Substitutions in an antibody Fv against a response regulatory domain

The target is a response regulatory domain-containing protein from Gammaproteobacteria: MSRRIAIVEDEVAIRENYADVLRKQGYEVQTYANRKEAMSAFDLRLPNLAIIDIGLENEIDGGFTLCQSLRSMSDTLPIIFP

The starting Fv has a heavy chain (HC) and a light chain (LC), each numbered sequentially: VH: EVQLVESGGGLVKPGGSLKLSCTASGFTFSSNNMSWVRQTPEKRLEWVAFINFAGGRTYYPDTVKGRFTISRDNAENTLYLQMSSLKSEDTAIYYCARLDPDDGYYWGLGTTLTVSS VL: DIQMTQSPSSLSASLGGRVTITCKASQDVNYDLAWYQHKPGKGPRLLIHYASTLQPGIPSRFSGSGSGRDYSFSISNLEPEDVATYYCLQEYKGFSFGAGTKLELK

The predicted pose of the binder on its target:
Amino acid sequence: MSRRIAIVEDEVAIRENYADVLRKQGYEVQTYANRKEAMSAFDLRLPNLAIIDIGLENEIDGGFTLCQSLRSMSDTLPIIFP
Amino acid sequence: EVQLVESGGGLVKPGGSLKLSCTASGFTFSSNNMSWVRQTPEKRLEWVAFINFAGGRTYYPDTVKGRFTISRDNAENTLYLQMSSLKSEDTAIYYCARLDPDDGYYWGLGTTLTVSS
Amino acid sequence: DIQMTQSPSSLSASLGGRVTITCKASQDVNYDLAWYQHKPGKGPRLLIHYASTLQPGIPSRFSGSGSGRDYSFSISNLEPEDVATYYCLQEYKGFSFGAGTKLELK
């Protein structure tokens, strides 16, 4: 059974490094550079786990705003702020 | 075994309306996101509607947005597609589909809509 | 909406041979690319999801690869039951199918 992980991180090097590590572990990894991109994808298909940068898009609360949106879609989705 | 049985297709004039139904069995319908997909006479497959398991989120491609409405009745294990302002390019075989990449994708038998003068 | 350009539109190949089908997306689809087999009188059958992950029960002679916008699907050791139309499907933003590739045996 595949497990789908979403990574929301605007810095390319960090985002791709997380994705590379997790793909090698056998996860289905999706990456998003910003909230708008992530929410567009999540409207159709939620991940099983989301890893969200707190300072997304250079906003102090960028990652928390996305987390609030995801909680309106699933109250059980695990979310990690690195 | 999973079964998806579509009904309600037929011949409709341009500008007309038609509602398709799909009865599901063999899985927990209320736990699954559902879609409608159509196959055109040119054999192209086109996704036309999505609805989440609870029915609160729907999504459509631009080609049908505003004209098609997907809905579901989880108590009756039934998926619907209400189509209005029909055009000749909407002529297709319409399939009810369970799109679940973890458990595989299941498609119905199809029901045919023809939009013609 | 994401456009999928699938090539070729048709193929003719010999038993035991190998064929490759490609799909190019109008934007990155981030491995969210599936391959389906469609035979007359049946619904499409999922072969591969997440670009390269083979569905249970699908023979290993089917394979997929790619990233970004560019994806490939191959069948090796072709058998008579492989005669079908094959589609790619992106599922990154909405759902978009390729135009299909009809495979025939020589």

All structures and binding effects described here are predicted, not measured.

Say we engineer glutamine in place of LC Asn30, in CDR-L1. Is the prediction a gain, a loss or no real change in binding? A gain. Asparagine hydrogen-bonds to target Arg23, Gln30 and Thr31, whereas glutamine bonds only to the side chain and backbone of Thr31. The longer amide may meet that strand at a better angle, though the contacts alone do not explain the gain. This mutant becomes the running best.

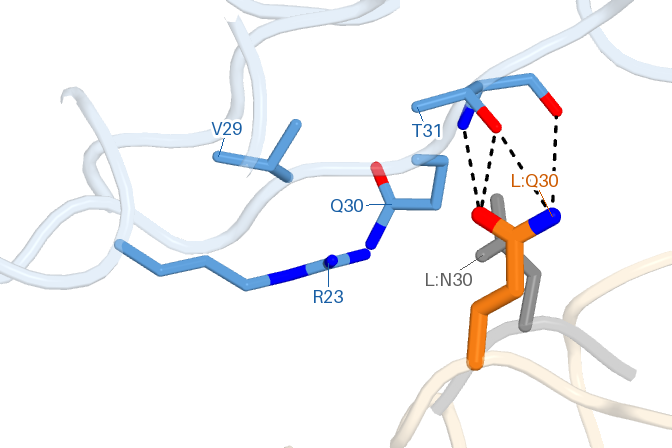
Glutamine in place of LC Asn30, with the old side chain gray, the new one orange, and target Arg23, Val29, Gln30 and Thr31 blue. Dashes in these pictures mark polar contacts in a single prediction; the text counts only contacts that most of the models share.

If you try threonine in place of HC Asn33, in CDR-H1, what outcome would you anticipate? Essentially no change in predicted binding. Both small polar side chains only graze target Leu44, so little seems to be at stake. Asn33 stays.

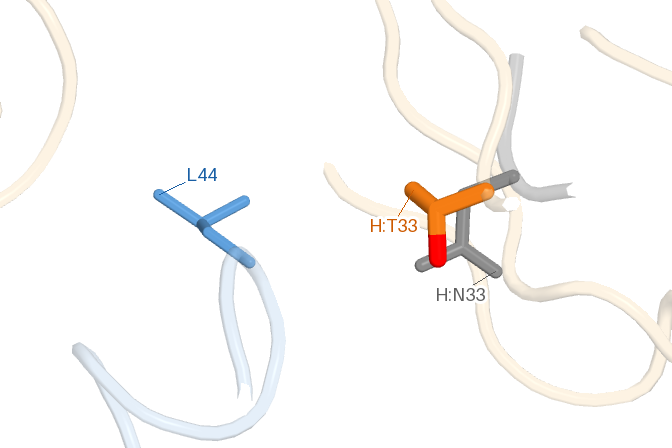
Threonine in place of HC Asn33, with target Leu44.

Does a mutant with lysine in place of HC Arg57 and phenylalanine in place of HC Tyr59, both in CDR-H2, outperform the running best? No, predicted performance is on par. Lysine keeps the salt bridge to target Asp43 but loses contact with Met73. Phenylalanine still rests against target Leu44 and also meets Asp43. Keeping the charge and the ring probably preserves what matters. Neither is adopted.

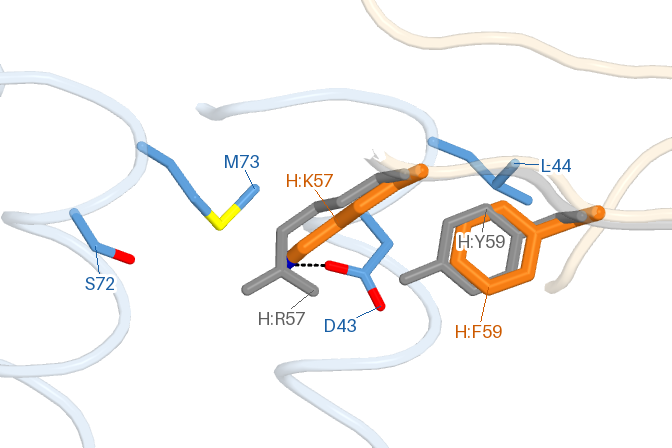
Lysine in place of HC Arg57 and phenylalanine in place of HC Tyr59, with target Asp43, Leu44, Ser72 and Met73.

Does histidine in place of LC Asp32, in CDR-L1, impair binding? Yes, predicted binding is severely impaired. Aspartate hydrogen-bonds to target Gln30 and forms a salt bridge with Arg45, while histidine merely leans on Gln30. A rigid ring may fit this polar spot poorly while replacing neither bond. Asp32 stays.

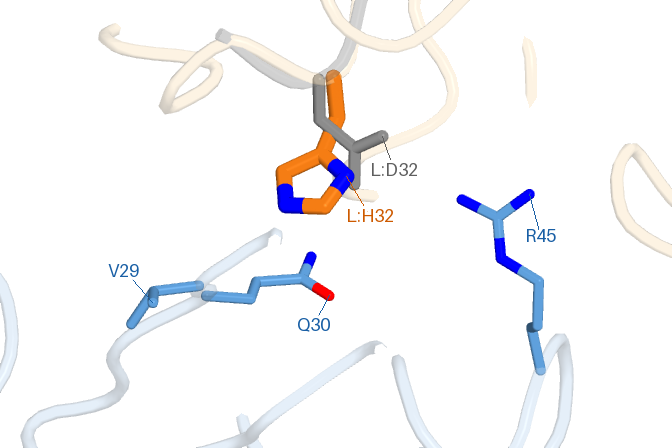
Histidine in place of LC Asp32, with target Val29, Gln30 and Arg45.

What would you expect tyrosine in place of HC Phe53, in CDR-H2, to do to binding strength? Probably nothing, by the prediction. Phenylalanine has no consistent contact and tyrosine only brushes target Met73, which suggests a peripheral position. The running best is unchanged.

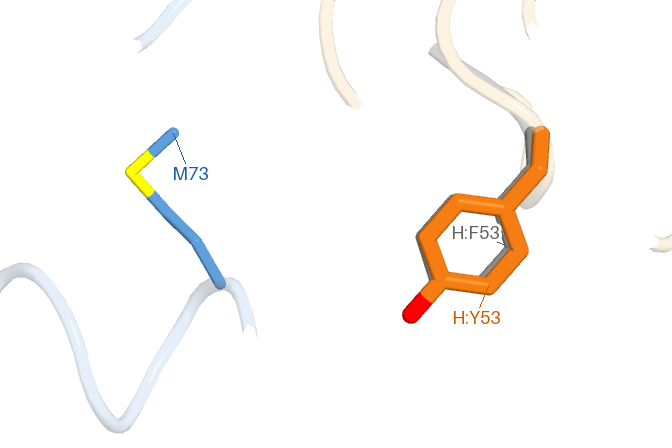
Tyrosine in place of HC Phe53, with target Met73.

Is binding lost with phenylalanine in place of LC Asp32 and methionine in place of LC Phe95, in CDR-L3? Yes, predicted binding declines. The new ring lies against target Val29 and Gln30 but cannot make aspartate's bonds to Gln30 and Arg45. Methionine largely gives up Phe95's hydrophobic contact with target Leu44. Either could be responsible, and both are dropped.

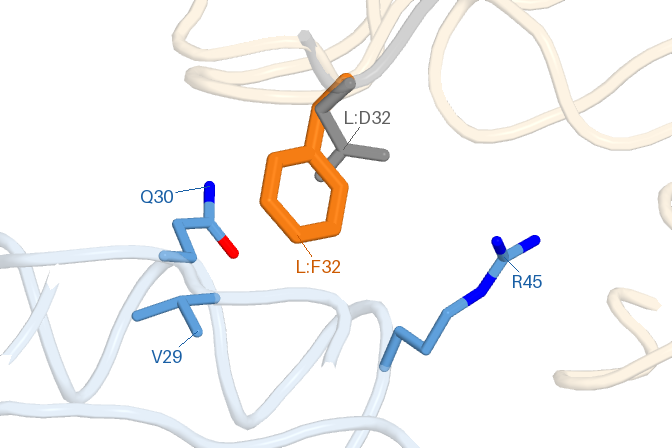
Phenylalanine in place of LC Asp32, with target Val29, Gln30 and Arg45.

Say we introduce arginine in place of HC Asp102 (CDR-H3), glutamine in place of LC Asp32, and, in CDR-L3, aspartate in place of LC Glu91 and leucine in place of LC Gly94. Gain, loss or no real change? No real change is predicted. Gln32 keeps the hydrogen bond to target Gln30 but not the salt bridge to Arg45, while Asp91 retains its own bridge to Arg45. Leu94 adds hydrophobic contact with target Leu44, but Arg102 brings a like charge up to target Arg4. These effects may cancel, and the set is not kept.

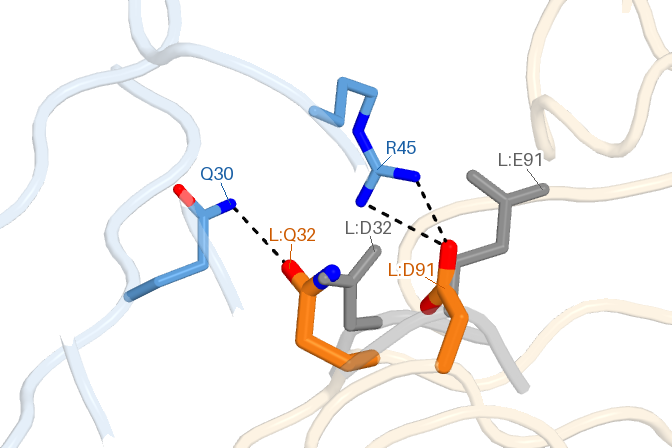
Glutamine in place of LC Asp32 and aspartate in place of LC Glu91, with target Gln30 and Arg45.

If you try aspartate in place of HC Pro101, in CDR-H3, what would you anticipate? Essentially no change in computed binding. Proline only skims target Arg4, and aspartate finds no lasting partner, although LC Glu91 and Phe95 gain contact with target Arg45. An acid near arginines apparently offers little unless it pairs with one. Pro101 stays.

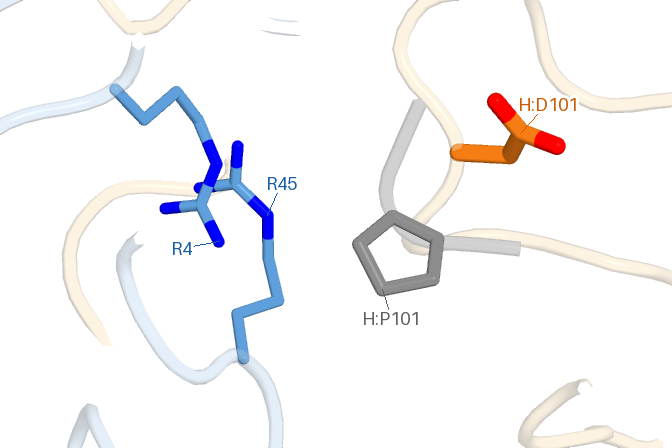
Aspartate in place of HC Pro101, with target Arg4 and Arg45.

Is the running best outperformed by a mutant with tyrosine in place of HC Phe53, aspartate in place of LC Glu91, histidine in place of LC Tyr92 and leucine in place of LC Gly94? Yes, this mutant is predicted to bind better. In CDR-L3, His92 trades tyrosine's contacts along target Gln30, Thr31 and Tyr32 for a hydrogen bond to Gln30, and Leu94 settles against target Leu44. Tyr53 remains marginal. Target Arg45 loses its salt bridges to LC positions 32 and 91 and pairs with HC Asp102 instead. Only His92 has not appeared in an earlier neutral mutant, but it is not tested alone and cannot be given the credit. All four enter the running best.

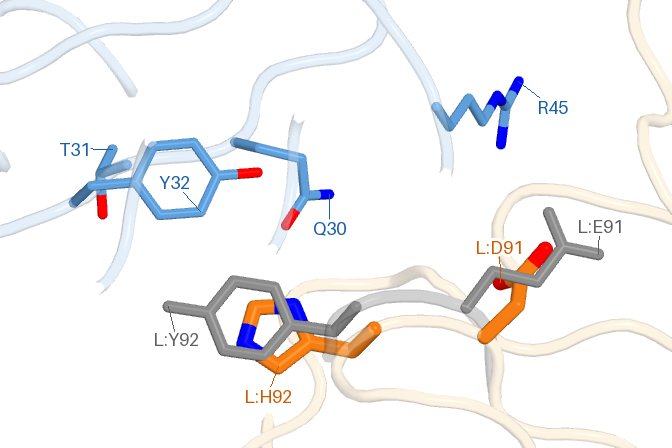
Histidine in place of LC Tyr92 and aspartate in place of LC Glu91, with target Gln30, Thr31, Tyr32 and Arg45.

Does arginine in place of LC Asp32 impair binding? No, predicted binding is left intact. Aspartate, now paired with target Arg4 and hydrogen-bonded to Gln30, gives way to a flexible side chain that bridges to target Glu28 despite nearing the like charge of Arg45. HC Asp102 switches from target Arg45 to Arg4. Alternative partners seem to make the negative charge dispensable. Arginine is not adopted.

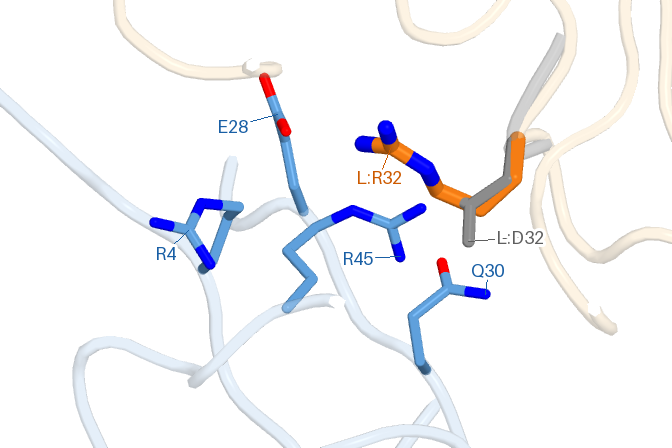
Arginine in place of LC Asp32, with target Arg4, Glu28, Gln30 and Arg45.

What would you expect arginine in place of LC Gln30 to do to binding? Probably nothing, according to the model. It gives up the hydrogen bonds to target Thr31 for one to Gln30 and a salt bridge to Glu16, but sits near the positive Arg23. The trade looks even, and the glutamine stays.

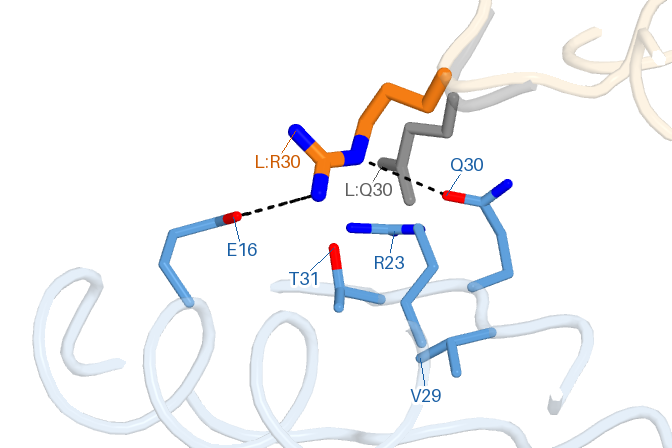
Arginine in place of LC Gln30, with target Glu16, Arg23, Val29, Gln30 and Thr31.

Is binding lost with lysine in place of HC Arg57 and phenylalanine in place of LC Gln30? No, it is predicted to be preserved. Lysine touches target Asp43 without arginine's salt bridge. Phenylalanine loses the bonds to target Thr31 but keeps a backbone hydrogen bond to target Gln30, which needs no particular side chain. The contacts do not show why the losses cost so little. Neither is kept.

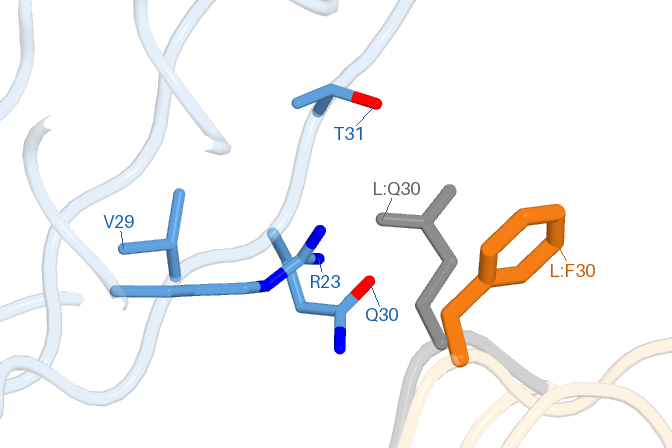
Phenylalanine in place of LC Gln30, with target Arg23, Val29, Gln30 and Thr31.

Say we engineer aspartate in place of HC Tyr59 and, in the LC, tyrosine in place of Gln30, phenylalanine in place of Tyr31 and leucine in place of Asp32. Gain, loss or no real change? A large predicted loss. The mutant cannot be placed reliably on the target, so its contacts are unknown. The original HC Tyr59 lies against target Asp43 and Leu44, where an acid might be repelled. The original CDR-L1 residues engage target Arg4, Arg23, Gln30 and Thr31, a polar surface that more hydrophobic side chains may suit poorly. No single cause can be identified, and all are dropped.

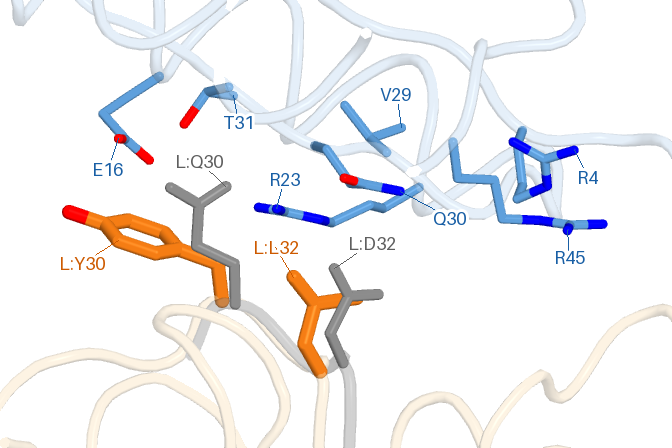
Tyrosine in place of LC Gln30 and leucine in place of LC Asp32, with target Arg4, Glu16, Arg23, Val29, Gln30, Thr31 and Arg45.

If you try threonine in place of HC Arg57, serine in place of HC Asp100 (CDR-H3), phenylalanine in place of LC Tyr50 (CDR-L2) and asparagine in place of LC Leu94, what would you anticipate? A steep decline in predicted binding. Thr57 and Ser100 forfeit salt bridges to target Asp43 and Arg45, respectively. Phe50 still lies against target Glu28 but, lacking the hydroxyl, loses the hydrogen bonds to Arg23 and the Val29 backbone. Asn94 scarcely reaches target Leu44. The damage may be cumulative, and none is retained.

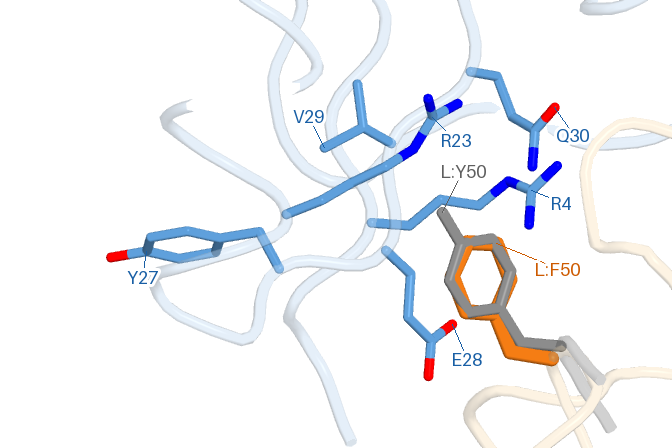
Phenylalanine in place of LC Tyr50, with target Arg4, Arg23, Tyr27, Glu28, Val29 and Gln30.

Does a mutant with asparagine in place of HC Leu99 (CDR-H3) and glycine in place of LC Asp32 outperform the running best? Yes, it is predicted to bind better. Position 99 has no stable target contact before or after, and glycine surrenders the bonds to target Arg4 and Gln30. Elsewhere, HC Arg57 and Tyr59 gain contact with target Met39 and Ser40, and HC Asn33 shifts its hydrogen bond from the target backbone at Leu44 to Asp43. The Fv may seat differently, but neither substitution is isolated and the local contacts do not explain the gain. Both join the running best.

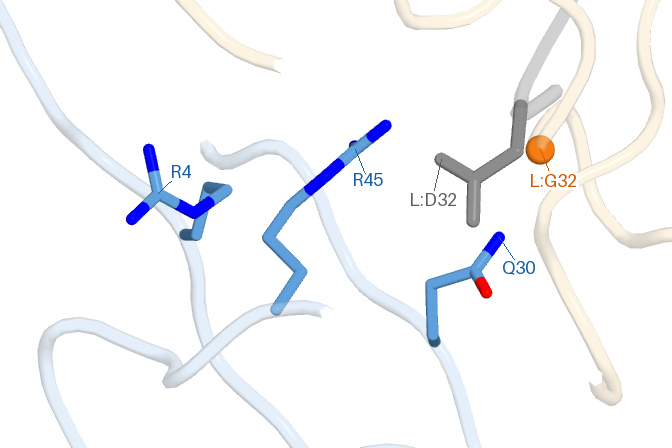
Glycine in place of LC Asp32, with target Arg4, Gln30 and Arg45.

Does threonine in place of HC Asn33 impair binding in this background? No, predicted binding is left intact. Asparagine's hydrogen bond to the backbone of target Asp43 gives way to a faint touch, suggesting that the bond contributes little. Asn33 stays.

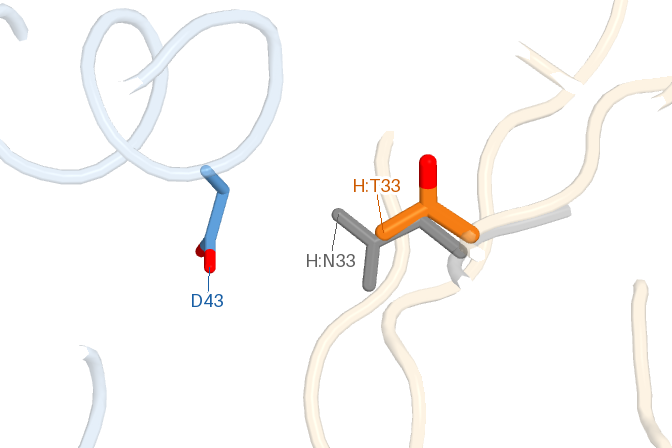
Threonine in place of HC Asn33, with target Asp43.

What would you expect arginine in place of HC Asp102 and glutamine in place of LC Gly32 to do to binding? Probably weaken it, by the prediction. Position 102 exchanges a salt bridge with target Arg4 for a like-charge encounter with Arg45. Gln32 adds contact with target Gln30 and a hydrogen bond to Tyr32, while LC Thr53 loses its bond to target Glu28. Repulsion or crowding could contribute, but the same residues appeared in an earlier neutral mutant, so context probably matters. Neither is kept.

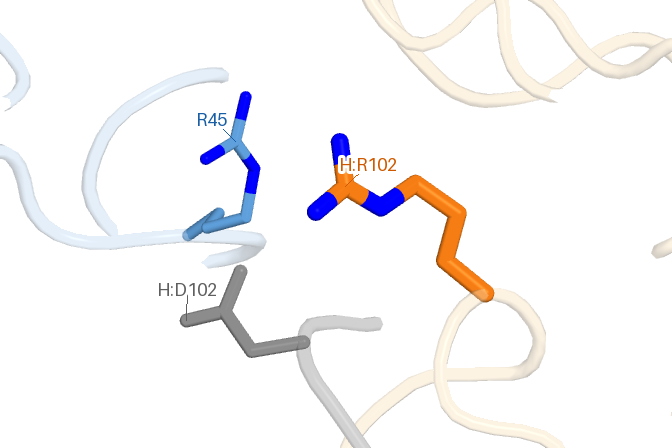
Arginine in place of HC Asp102, with target Arg45 and the old binder laid onto the new pose.

The best design overall carries HC Tyr53 and Asn99 with LC Gln30, Gly32, Asp91, His92 and Leu94. It is predicted to bind far better than the start, with moderate confidence in the modelled interface. Its sequence is: VH: EVQLVESGGGLVKPGGSLKLSCTASGFTFSSNNMSWVRQTPEKRLEWVAFINYAGGRTYYPDTVKGRFTISRDNAENTLYLQMSSLKSEDTAIYYCARNDPDDGYYWGLGTTLTVSS VL: DIQMTQSPSSLSASLGGRVTITCKASQDVQYGLAWYQHKPGKGPRLLIHYASTLQPGIPSRFSGSGSGRDYSFSISNLEPEDVATYYCLQDHKLFSFGAGTKLELK

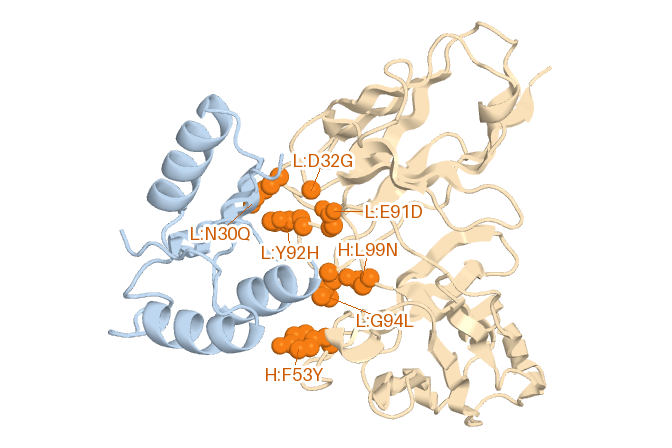
The final complex, with the target pale blue, the binder pale orange and side chains that differ from the start as orange spheres.

Along the target's strand from Glu28 to Tyr32 and at nearby Arg23, the predictions favor hydrogen-bonding side chains: LC His49, Tyr50, Thr53, Gln30 and His92, though LC position 30 tolerates arginine and phenylalanine. Around target Asp43 and Leu44, they favor aromatic rings at HC 50, HC 59 and LC 95, with a positive charge at HC 57. Target Arg4 and Arg45 suit acidic partners, here HC Asp102 and LC Asp91, and target Glu37 pairs with LC Lys93. LC position 32 needs no charge and holds glycine in the best design. The predictions argue against a ring there and, less firmly because they come from combined substitutions, against an acid at HC 59, arginine at HC 102, or removing the LC Tyr50 hydroxyl together with the charges at HC 57 and 100.